# Mutations in a minibinder against a DUF357 domain-containing protein

The target was a DUF357 domain-containing protein from a Candidatus Bathyarchaeota archaeon.

Target sequence: MGWEDDKMKMESLIEKYVQKTEAVLKKIELAEKPVFDSSKIDEVVNEAKRYLEDAKYYLSKRRLETSLASVAYSEGLLDALRMLDLVKFEW

Starting binder: SIEALKAVLKRFLKTQELLEIAEKGLKERAKKNPSLKEDVKKISKDLEKLSKYIEIVRKMIAAS

Predicted structure:
């Protein structure tokens, strides 16, 4: 399996992660009774959004490792908020 | 809850693993292509931030 084949598989994976993360950000909501200051929760969501935009930019430039790292970081932040019951979304 | 914190820790460790793989691969490529050095720096900085989040979560678990 050559380097170009590995790149195509990575690009496809990144596109899937970007699409999923974008869908989450469109429907994400703060929890009804958040334990923390909502402005701090919004700061983390905005950080995740910035990393998603980075991932899209790097993908468009075919900087695949950097793109994957960016979207993985974004999803990690969002999933942490969901697990703490600070935001609501599903996948 | 303690279970939620442990789940967050596990999630962050998975994210860390992915970023480390990306950083390692990109460092090797950067030896032959200096234009990739800024990307390595970005991933390294993200790993530093994630490591601080992981440390905070570990301390919260230990304190509970």
């Amino acid at each position: 399996m050559g380097w170009e084949d590995d790149k195509m598989k990575m690009e496809s994976l990144i596109e899937k992660y970007v699409q999923k993360t974008e869908a989450v950000l469109k429907k994400i909501e703060l929890a009804e009774k958040p334990v923390f200051d909502s402005s701090k929760i919004d700061e983390v969501v905005n950080e995740a959004k910035r990393y998603l935009e980075d991932a899209k930019y790097y993908l468009s430039k075919r900087r695949l490792e950097t793109s994957l790292a960016s979207v993985a970081y974004s999803e990690g932040l969002l999933d942490a908020l969901r697990m703490l019951d600070l935001v609501k979304f599903e996948w | 809850s303690i279970e939620a914190l442990k789940a967050v820790l596990k999630r962050f460790l998975k994210t860390q693993e992915l970023l480390e793989i990306a950083e390692k691969g990109l460092k090797e490529r950067a030896k032959k292509n200096p234009s990739l050095k800024e990307d390595v720096k970005k991933i390294s900085k993200d790993l530093e931030k994630l490591s601080k989040y992981i440390e905070i979560v570990r301390k919260m678990i230990a304190a509970s």

All structures and binding changes described here were computed, not measured.

## 1. R11M, F12L

On the binder's first helix, Arg11 formed a salt bridge with target Asp79 and lay against Met83, while binder Phe12 touched target Ala80. Computed binding went down sharply relative to the starting design, which remained the reference (the best design so far). The variant could not be placed reliably on the target. Losing the charge pair, the aromatic ring or both may have been responsible.

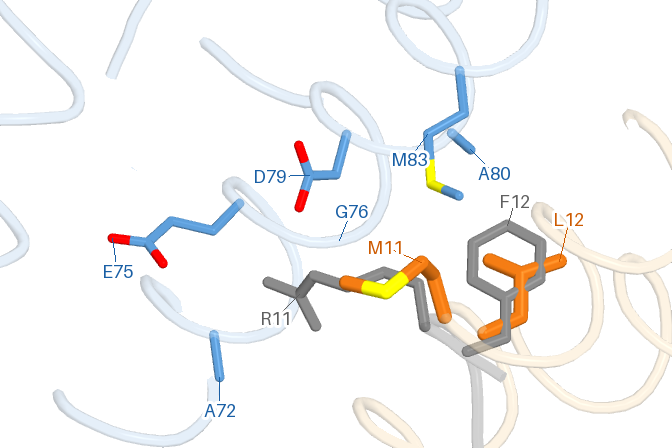
R11M and F12L near target Asp79, Ala80 and Met83, with old side chains gray, new ones orange and target residues blue. Dashes in these pictures mark polar contacts in a single prediction; a bond that most other predictions lack is treated as absent in the text.

## 2. A22R, K49V

Binder Ala22 grazed target Glu65 and Ala69. Lys49, on the binder's second helix, paired with target Glu47 and hydrogen-bonded to Tyr51. The result was a large predicted loss, and neither mutation was kept. No dependable complex emerged, though arginine may have been too bulky for the space around position 22.

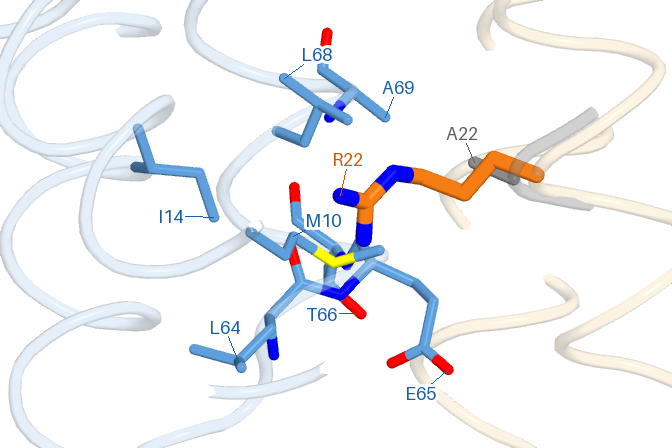
A22R, overlaid on the reference pose, near target Glu65, Leu68 and Ala69.

## 3. F12Y, A22G, L50P

Binder Phe12 rested on target Ala80, Ala22 skimmed target Glu65 and Ala69, and Leu50 just reached target Tyr73. The set was predicted to be strongly deleterious and was dropped. Its contacts were uncertain, but glycine and especially proline destabilize helices, so the binder's fold may have suffered.

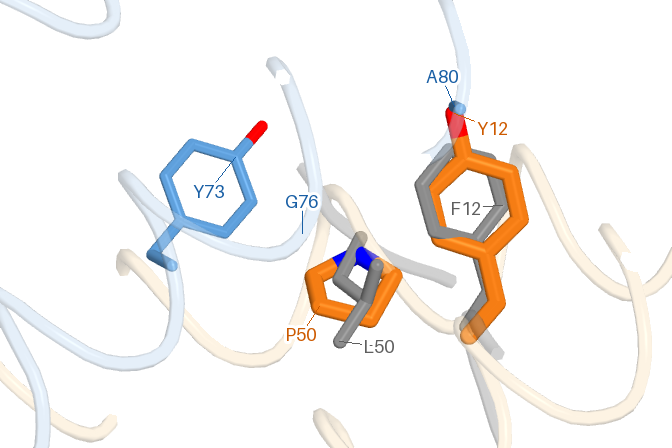
F12Y and L50P with target Tyr73, Gly76 and Ala80.

## 4. R11L, R29Y, D46I

Binder Arg11 and Arg29 formed salt bridges with target Asp79 and Glu65, respectively, and Asp46 hydrogen-bonded to target Tyr51. Predicted affinity was far lower, so the reference stood. The mutations removed polar groups from both helices, and without a trustworthy pose none could be singled out.

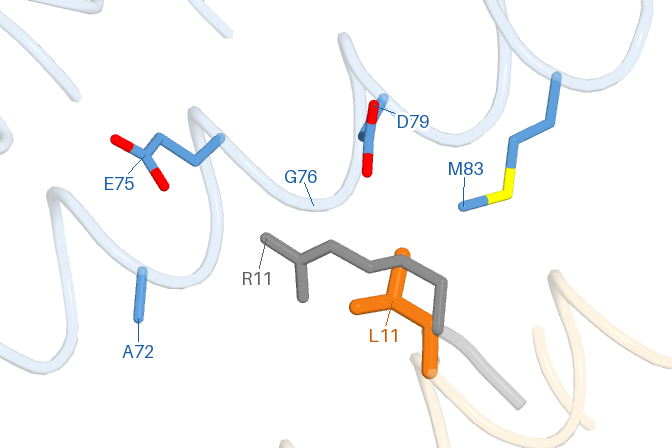
R11L beside target Glu75, Asp79 and Met83.

## 5. R11N, R29L

The binder arginines that paired with target Asp79 and Glu65 were both replaced. Computed binding went down, and the variant was set aside. Binder Asn11 hydrogen-bonded to the backbone of target Gly76 and still touched Met83, while Leu29 hardly reached target Glu65. The new hydrogen bond probably did not make up for the lost attraction to the target's acidic surface.

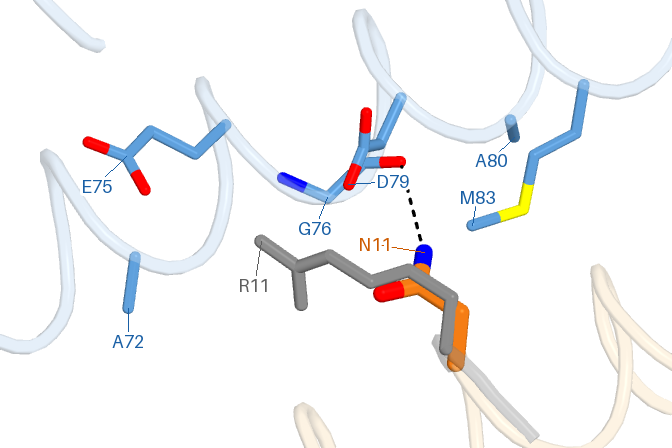
R11N among target Gly76, Asp79 and Met83.

## 6. D39R, K49R

Binder Asp39 made a salt bridge to target Arg63 and a hydrogen bond to Thr66, while Lys49 engaged target Glu47 and Tyr51. A large predicted loss left the reference unchanged. The binding mode was unresolved, but reversing the charge beside target Arg63 seemed a likelier cause than exchanging one basic residue for another.

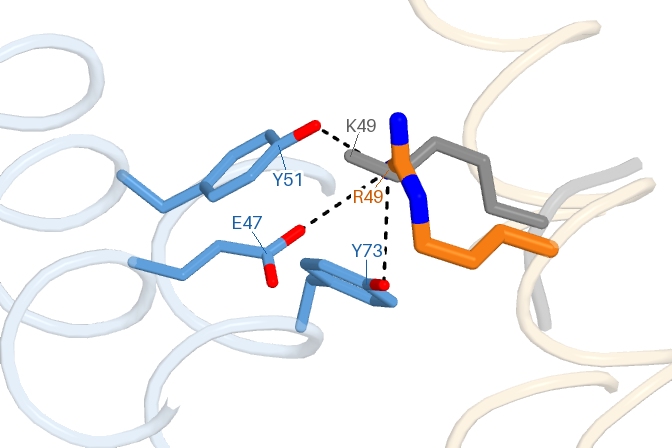
K49R with target Glu47, Tyr51 and Tyr73.

## 7. V8M, T15I, D46S

Binder Val8 sat on a hydrophobic patch formed by target Ala80, Met83 and Leu84. Binder Thr15 brushed target Ala72, Tyr73 and Gly76, and Asp46 hydrogen-bonded to target Tyr51. Computed binding fell steeply, and the mutations were discarded. No reliable contacts were available, though larger side chains at 8 or 15 might have crowded the target helix.

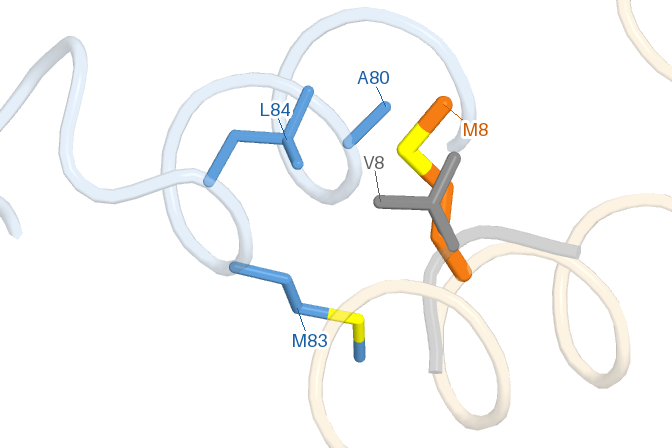
V8M at target Ala80, Met83 and Leu84.

## 8. A22R, Y53F

Binder Ala22 lay close to target Glu65 and Ala69, while Tyr53 hydrogen-bonded to target Glu47 and leaned on Leu77. Predicted affinity was much lower, with no credible pose, and the reference held. This second loss involving A22R was consistent with crowding, but phenylalanine also lacked the hydroxyl that had engaged target Glu47.

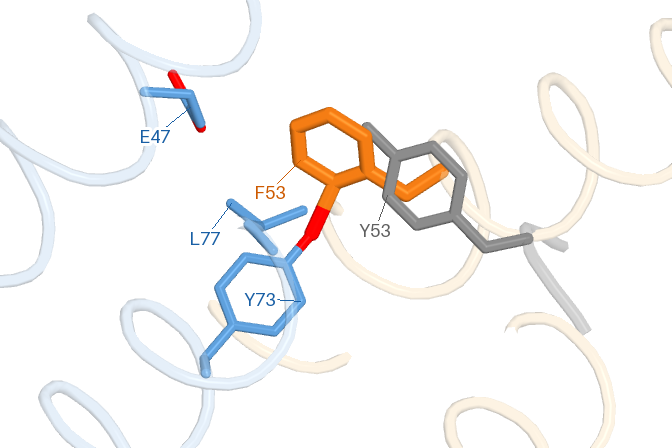
Y53F near target Glu47, Tyr73 and Leu77.

## 9. V8I, L26F

Binder Val8 contacted target Ala80, Met83 and Leu84, and Leu26 lay against target Glu65. The pair was predicted to be highly deleterious and was not retained. The complex was too uncertain to interpret. Both side chains stayed hydrophobic but grew, suggesting limited room at one or both sites.

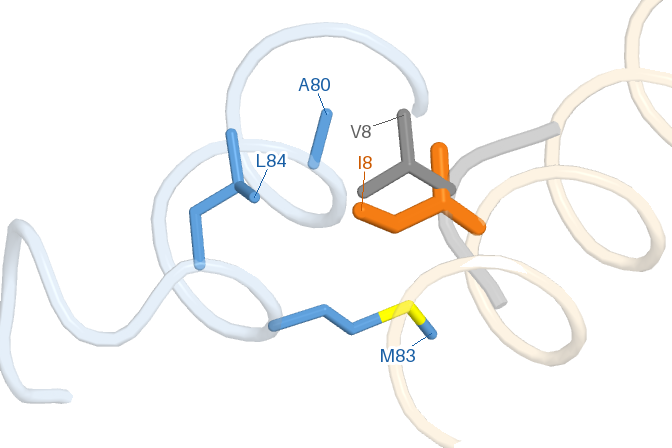
V8I facing target Ala80, Met83 and Leu84.

## 10. R29Y, I43H

Binder Arg29 paired with target Glu65, and Ile43 covered target Ala69. Computed binding dropped far below the reference, which stayed in place. New contacts could not be assigned. A polar histidine ring may have fitted poorly against the alanine, and tyrosine could not supply the former salt bridge.

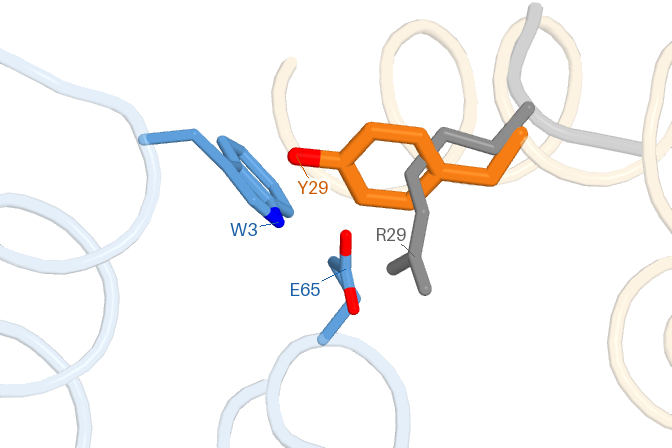
R29Y, superimposed on the reference pose, with target Trp3 and Glu65.

## 11. L18E, R29M, D39T

Binder Leu18 touched target Ala72, Arg29 paired with target Glu65, and Asp39 engaged target Arg63 and Thr66. This variant was rejected with a large predicted loss and no well-defined placement. Plausible causes included the removal of salt bridges and the addition of glutamate opposite an already acidic helix.

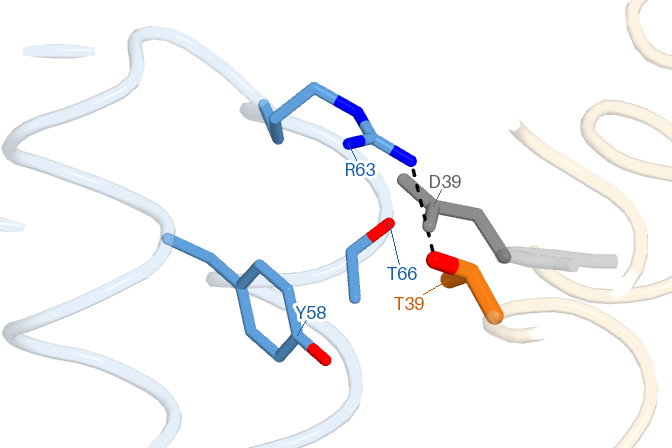
D39T beside target Tyr58, Arg63 and Thr66.

## 12. D46I, Y53R

On the second helix, binder Asp46 hydrogen-bonded to target Tyr51, while Tyr53 hydrogen-bonded to target Glu47 and touched Leu77. The pair was predicted to be beneficial, and the variant became the reference.

Binder Ile46 nestled among target Tyr51, Ala69 and Tyr73. Binder Arg53 formed a salt bridge with target Glu47, hydrogen-bonded to Tyr73 and lay along Tyr73 and Leu77. Nearby, binder Ile43 gained contact with target Glu65 and Thr66, Lys42 lost its polar links to target Asp54 and Ser70, and Lys49 traded its hydrogen bond to target Tyr51 for packing. Better coverage of the tyrosines and the new charge pair probably outweighed those losses, although neither mutation was tested alone. D46I had also appeared in variant 4, so that result evidently depended on the accompanying mutations.

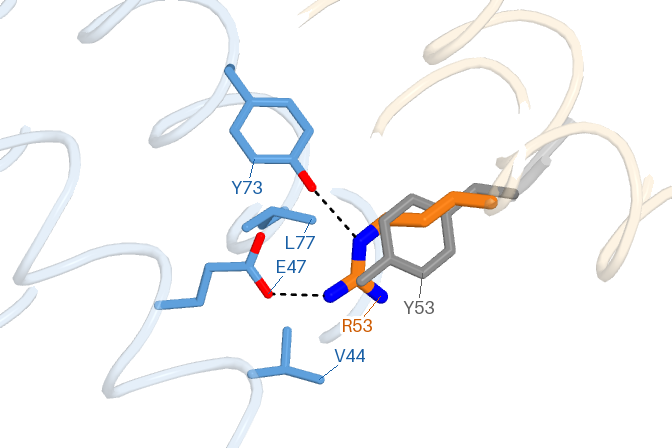
Y53R with target Val44, Glu47, Tyr73 and Leu77.

## 13. R29K, K42V

Binder Arg29 paired with target Glu65, and Lys42 now rested against target Tyr58 and Thr66. Computed binding went up, and both mutations were carried forward. Binder Lys29 preserved the salt bridge, and Val42 touched the same residues as before, so the contacts did not explain the gain. Possibly a compact valine served better than a flexible lysine that had lost its polar partners.

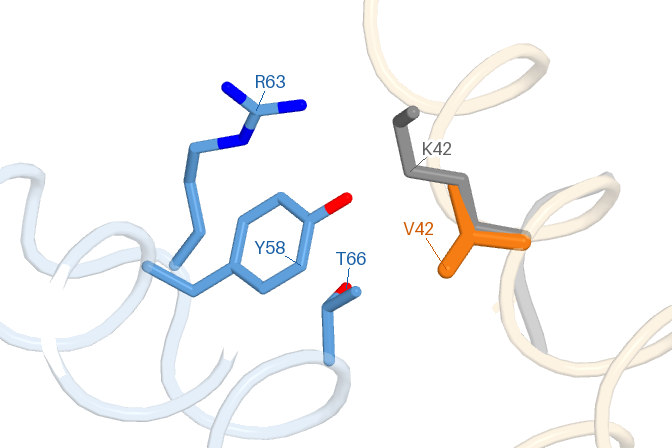
K42V near target Tyr58, Arg63 and Thr66.

## 14. A4Y, D39Q, R53M

Binder Ala4 made marginal contact with target Met83 and Leu84, Asp39 held target Arg63 and Thr66, and Arg53 engaged target Glu47, Tyr73 and Leu77. Predicted affinity was far lower, leaving variant 13 as the reference. No convincing pose was found. Every replacement of binder Asp39 had now accompanied a large loss, suggesting that its charge mattered, though it was never changed alone.

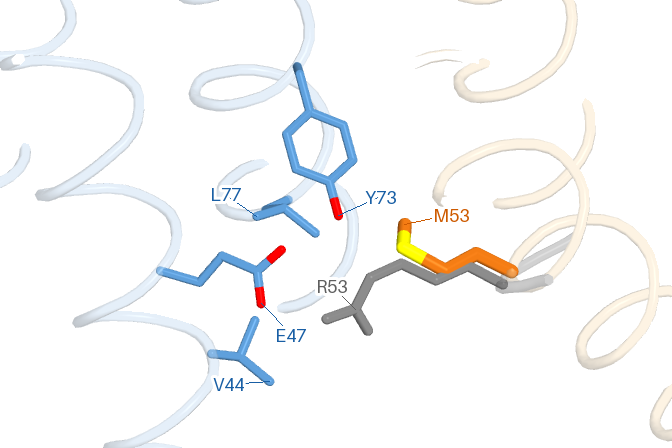
R53M alongside target Glu47, Tyr73 and Leu77.

## 15. L18I, G25S, I43V

In the reference, binder Leu18 only grazed target Leu68 and Ala72, Gly25 had no stable partner, and Ile43 touched target Glu65, Thr66 and Ala69. A predicted gain made this variant the new reference.

Binder Ile18 settled against target Leu68, Ser25 hydrogen-bonded to target Glu65, and Val43 retained target Thr66 and Ala69. Binder Ala22 and Lys29 also gained packing against target Glu65. A closer fit around that glutamate may have helped, but the credit could not be divided among the mutations.

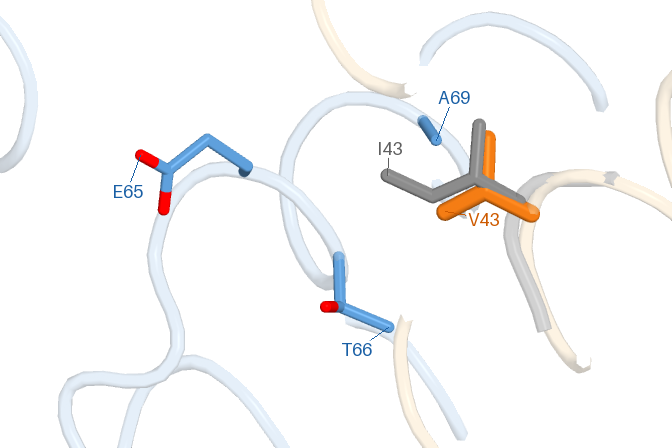
I43V opposite target Glu65, Thr66 and Ala69.

## 16. E20Q, E55S

Neither Glu20 on the binder's first helix nor Glu55 on its second touched the target consistently. The change was predicted to be neutral and was not adopted. The replacements made no lasting contact either, which probably explained why removing these charges mattered little.

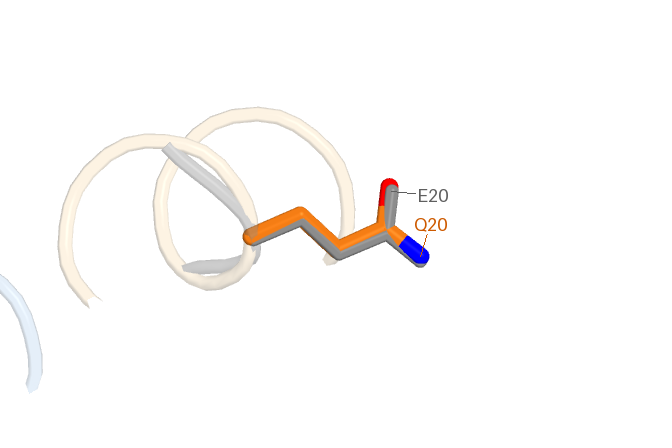
E20Q, with no target residue close enough to be drawn.

## 17. T15V, L19N

Binder Thr15 lightly touched target Ala72, Tyr73 and Gly76, and Leu19 sat on target Ala69. Computed binding was essentially unchanged, so the reference stayed. Binder Val15 packed against target Ala72 and Tyr73, Ile18 reached target Ala72, and Asn19 added a hydrogen bond to the backbone of target Ala69. The cost of burying a polar amide may have offset these additions.

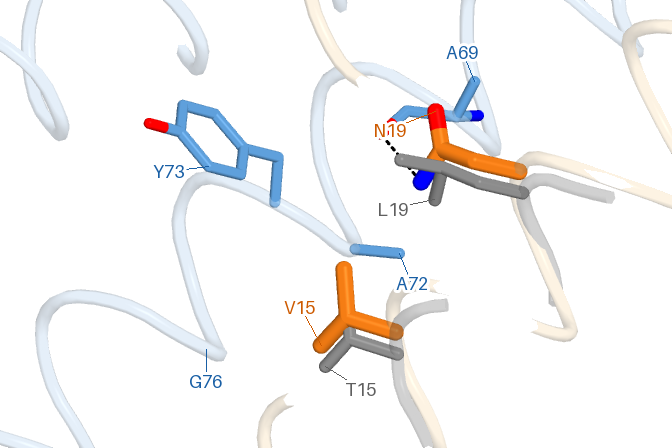
T15V and L19N with target Ala69, Ala72, Tyr73 and Gly76.

## 18. K29L, K49A, R53D

Binder Lys29 paired with target Glu65 and touched Trp3, while binder Lys49 and Arg53 both formed salt bridges with target Glu47. Predicted affinity was about the same, and the mutations were not kept. Those salt bridges disappeared, as did the hydrogen bond from binder Ser25 to target Glu65. Binder Ala49 touched target Tyr73, and Asp53 hydrogen-bonded to it. The contacts did not account for this tolerance, which suggested that these charge pairs were dispensable in this background.

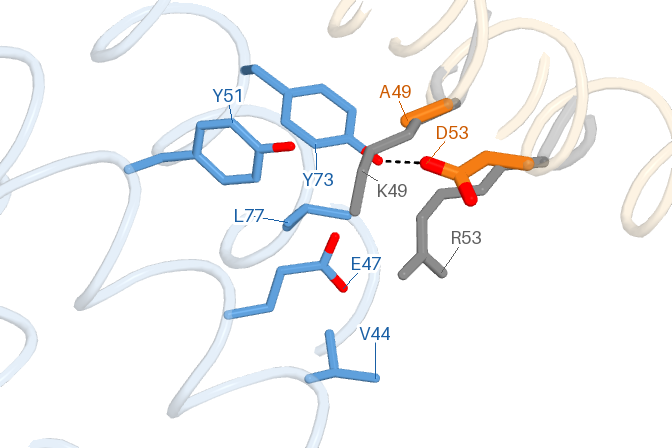
R53D and K49A near target Glu47, Tyr51 and Tyr73.

## 19. L19N, L36F, S51A

Binder Leu19 contacted target Ala69, whereas Leu36 and Ser51 on the binder's second helix had no regular partners. There was no clear predicted gain or loss, and the reference was retained. Binder Asn19 stayed on target Ala69, and Phe36 met target Arg63. Binder Arg11 gained contact with target Gly76, as did Thr15 with target Ala72 and Tyr73. Extra contacts again did not translate into higher computed binding.

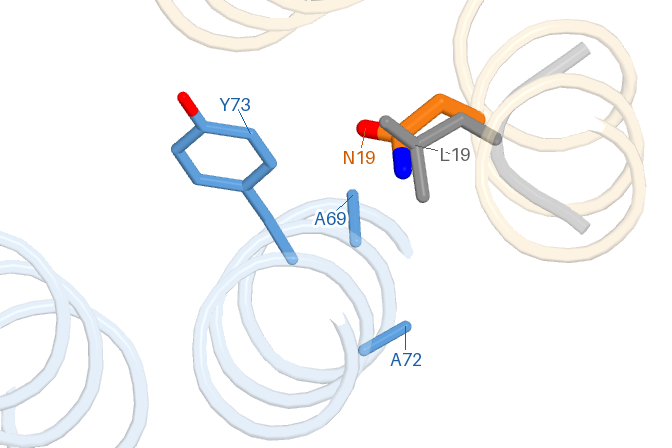
L19N beside target Ala69, Ala72 and Tyr73.

## The final design and what the predictions favored

Variant 15 was the best overall, with far higher predicted affinity than the start and a confidently modelled interface. It carried L18I, G25S, R29K, K42V, I43V, D46I and Y53R.

Final binder: SIEALKAVLKRFLKTQEILEIAEKSLKEKAKKNPSLKEDVKVVSKILEKLSKRIEIVRKMIAAS

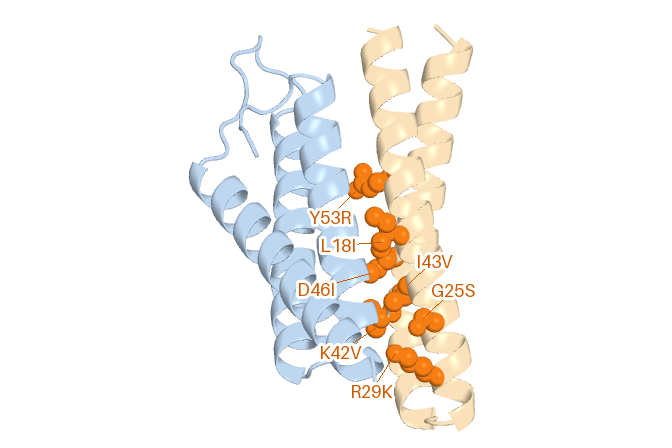
The final complex, with the target pale blue, the binder pale orange and side chains that differ from the start as orange spheres.

The predictions favored compact, branched hydrophobic side chains across the middle of the interface: binder Ile46 against target Tyr51, Ala69 and Tyr73, valines at 42 and 43 over target Tyr58, Thr66 and Ala69, and Ile18 on target Leu68. Binder Val8 and Phe12 covered the patch around target Ala80.

Around this core, the favored design had an acid at binder position 39 for target Arg63 and an arginine at 11 for target Asp79. Every variant that altered either had lower predicted affinity. Binder Ser25 and Lys29 suited target Glu65, and basic residues at 49 and 53 suited target Glu47, although these polar contacts appeared replaceable in the final background.

The predictions disfavored variants with bulkier residues at binder positions 8, 22 or 26, histidine at 43, or proline within the second helix. Because mutations always came in groups, each of these preferences remained an inference.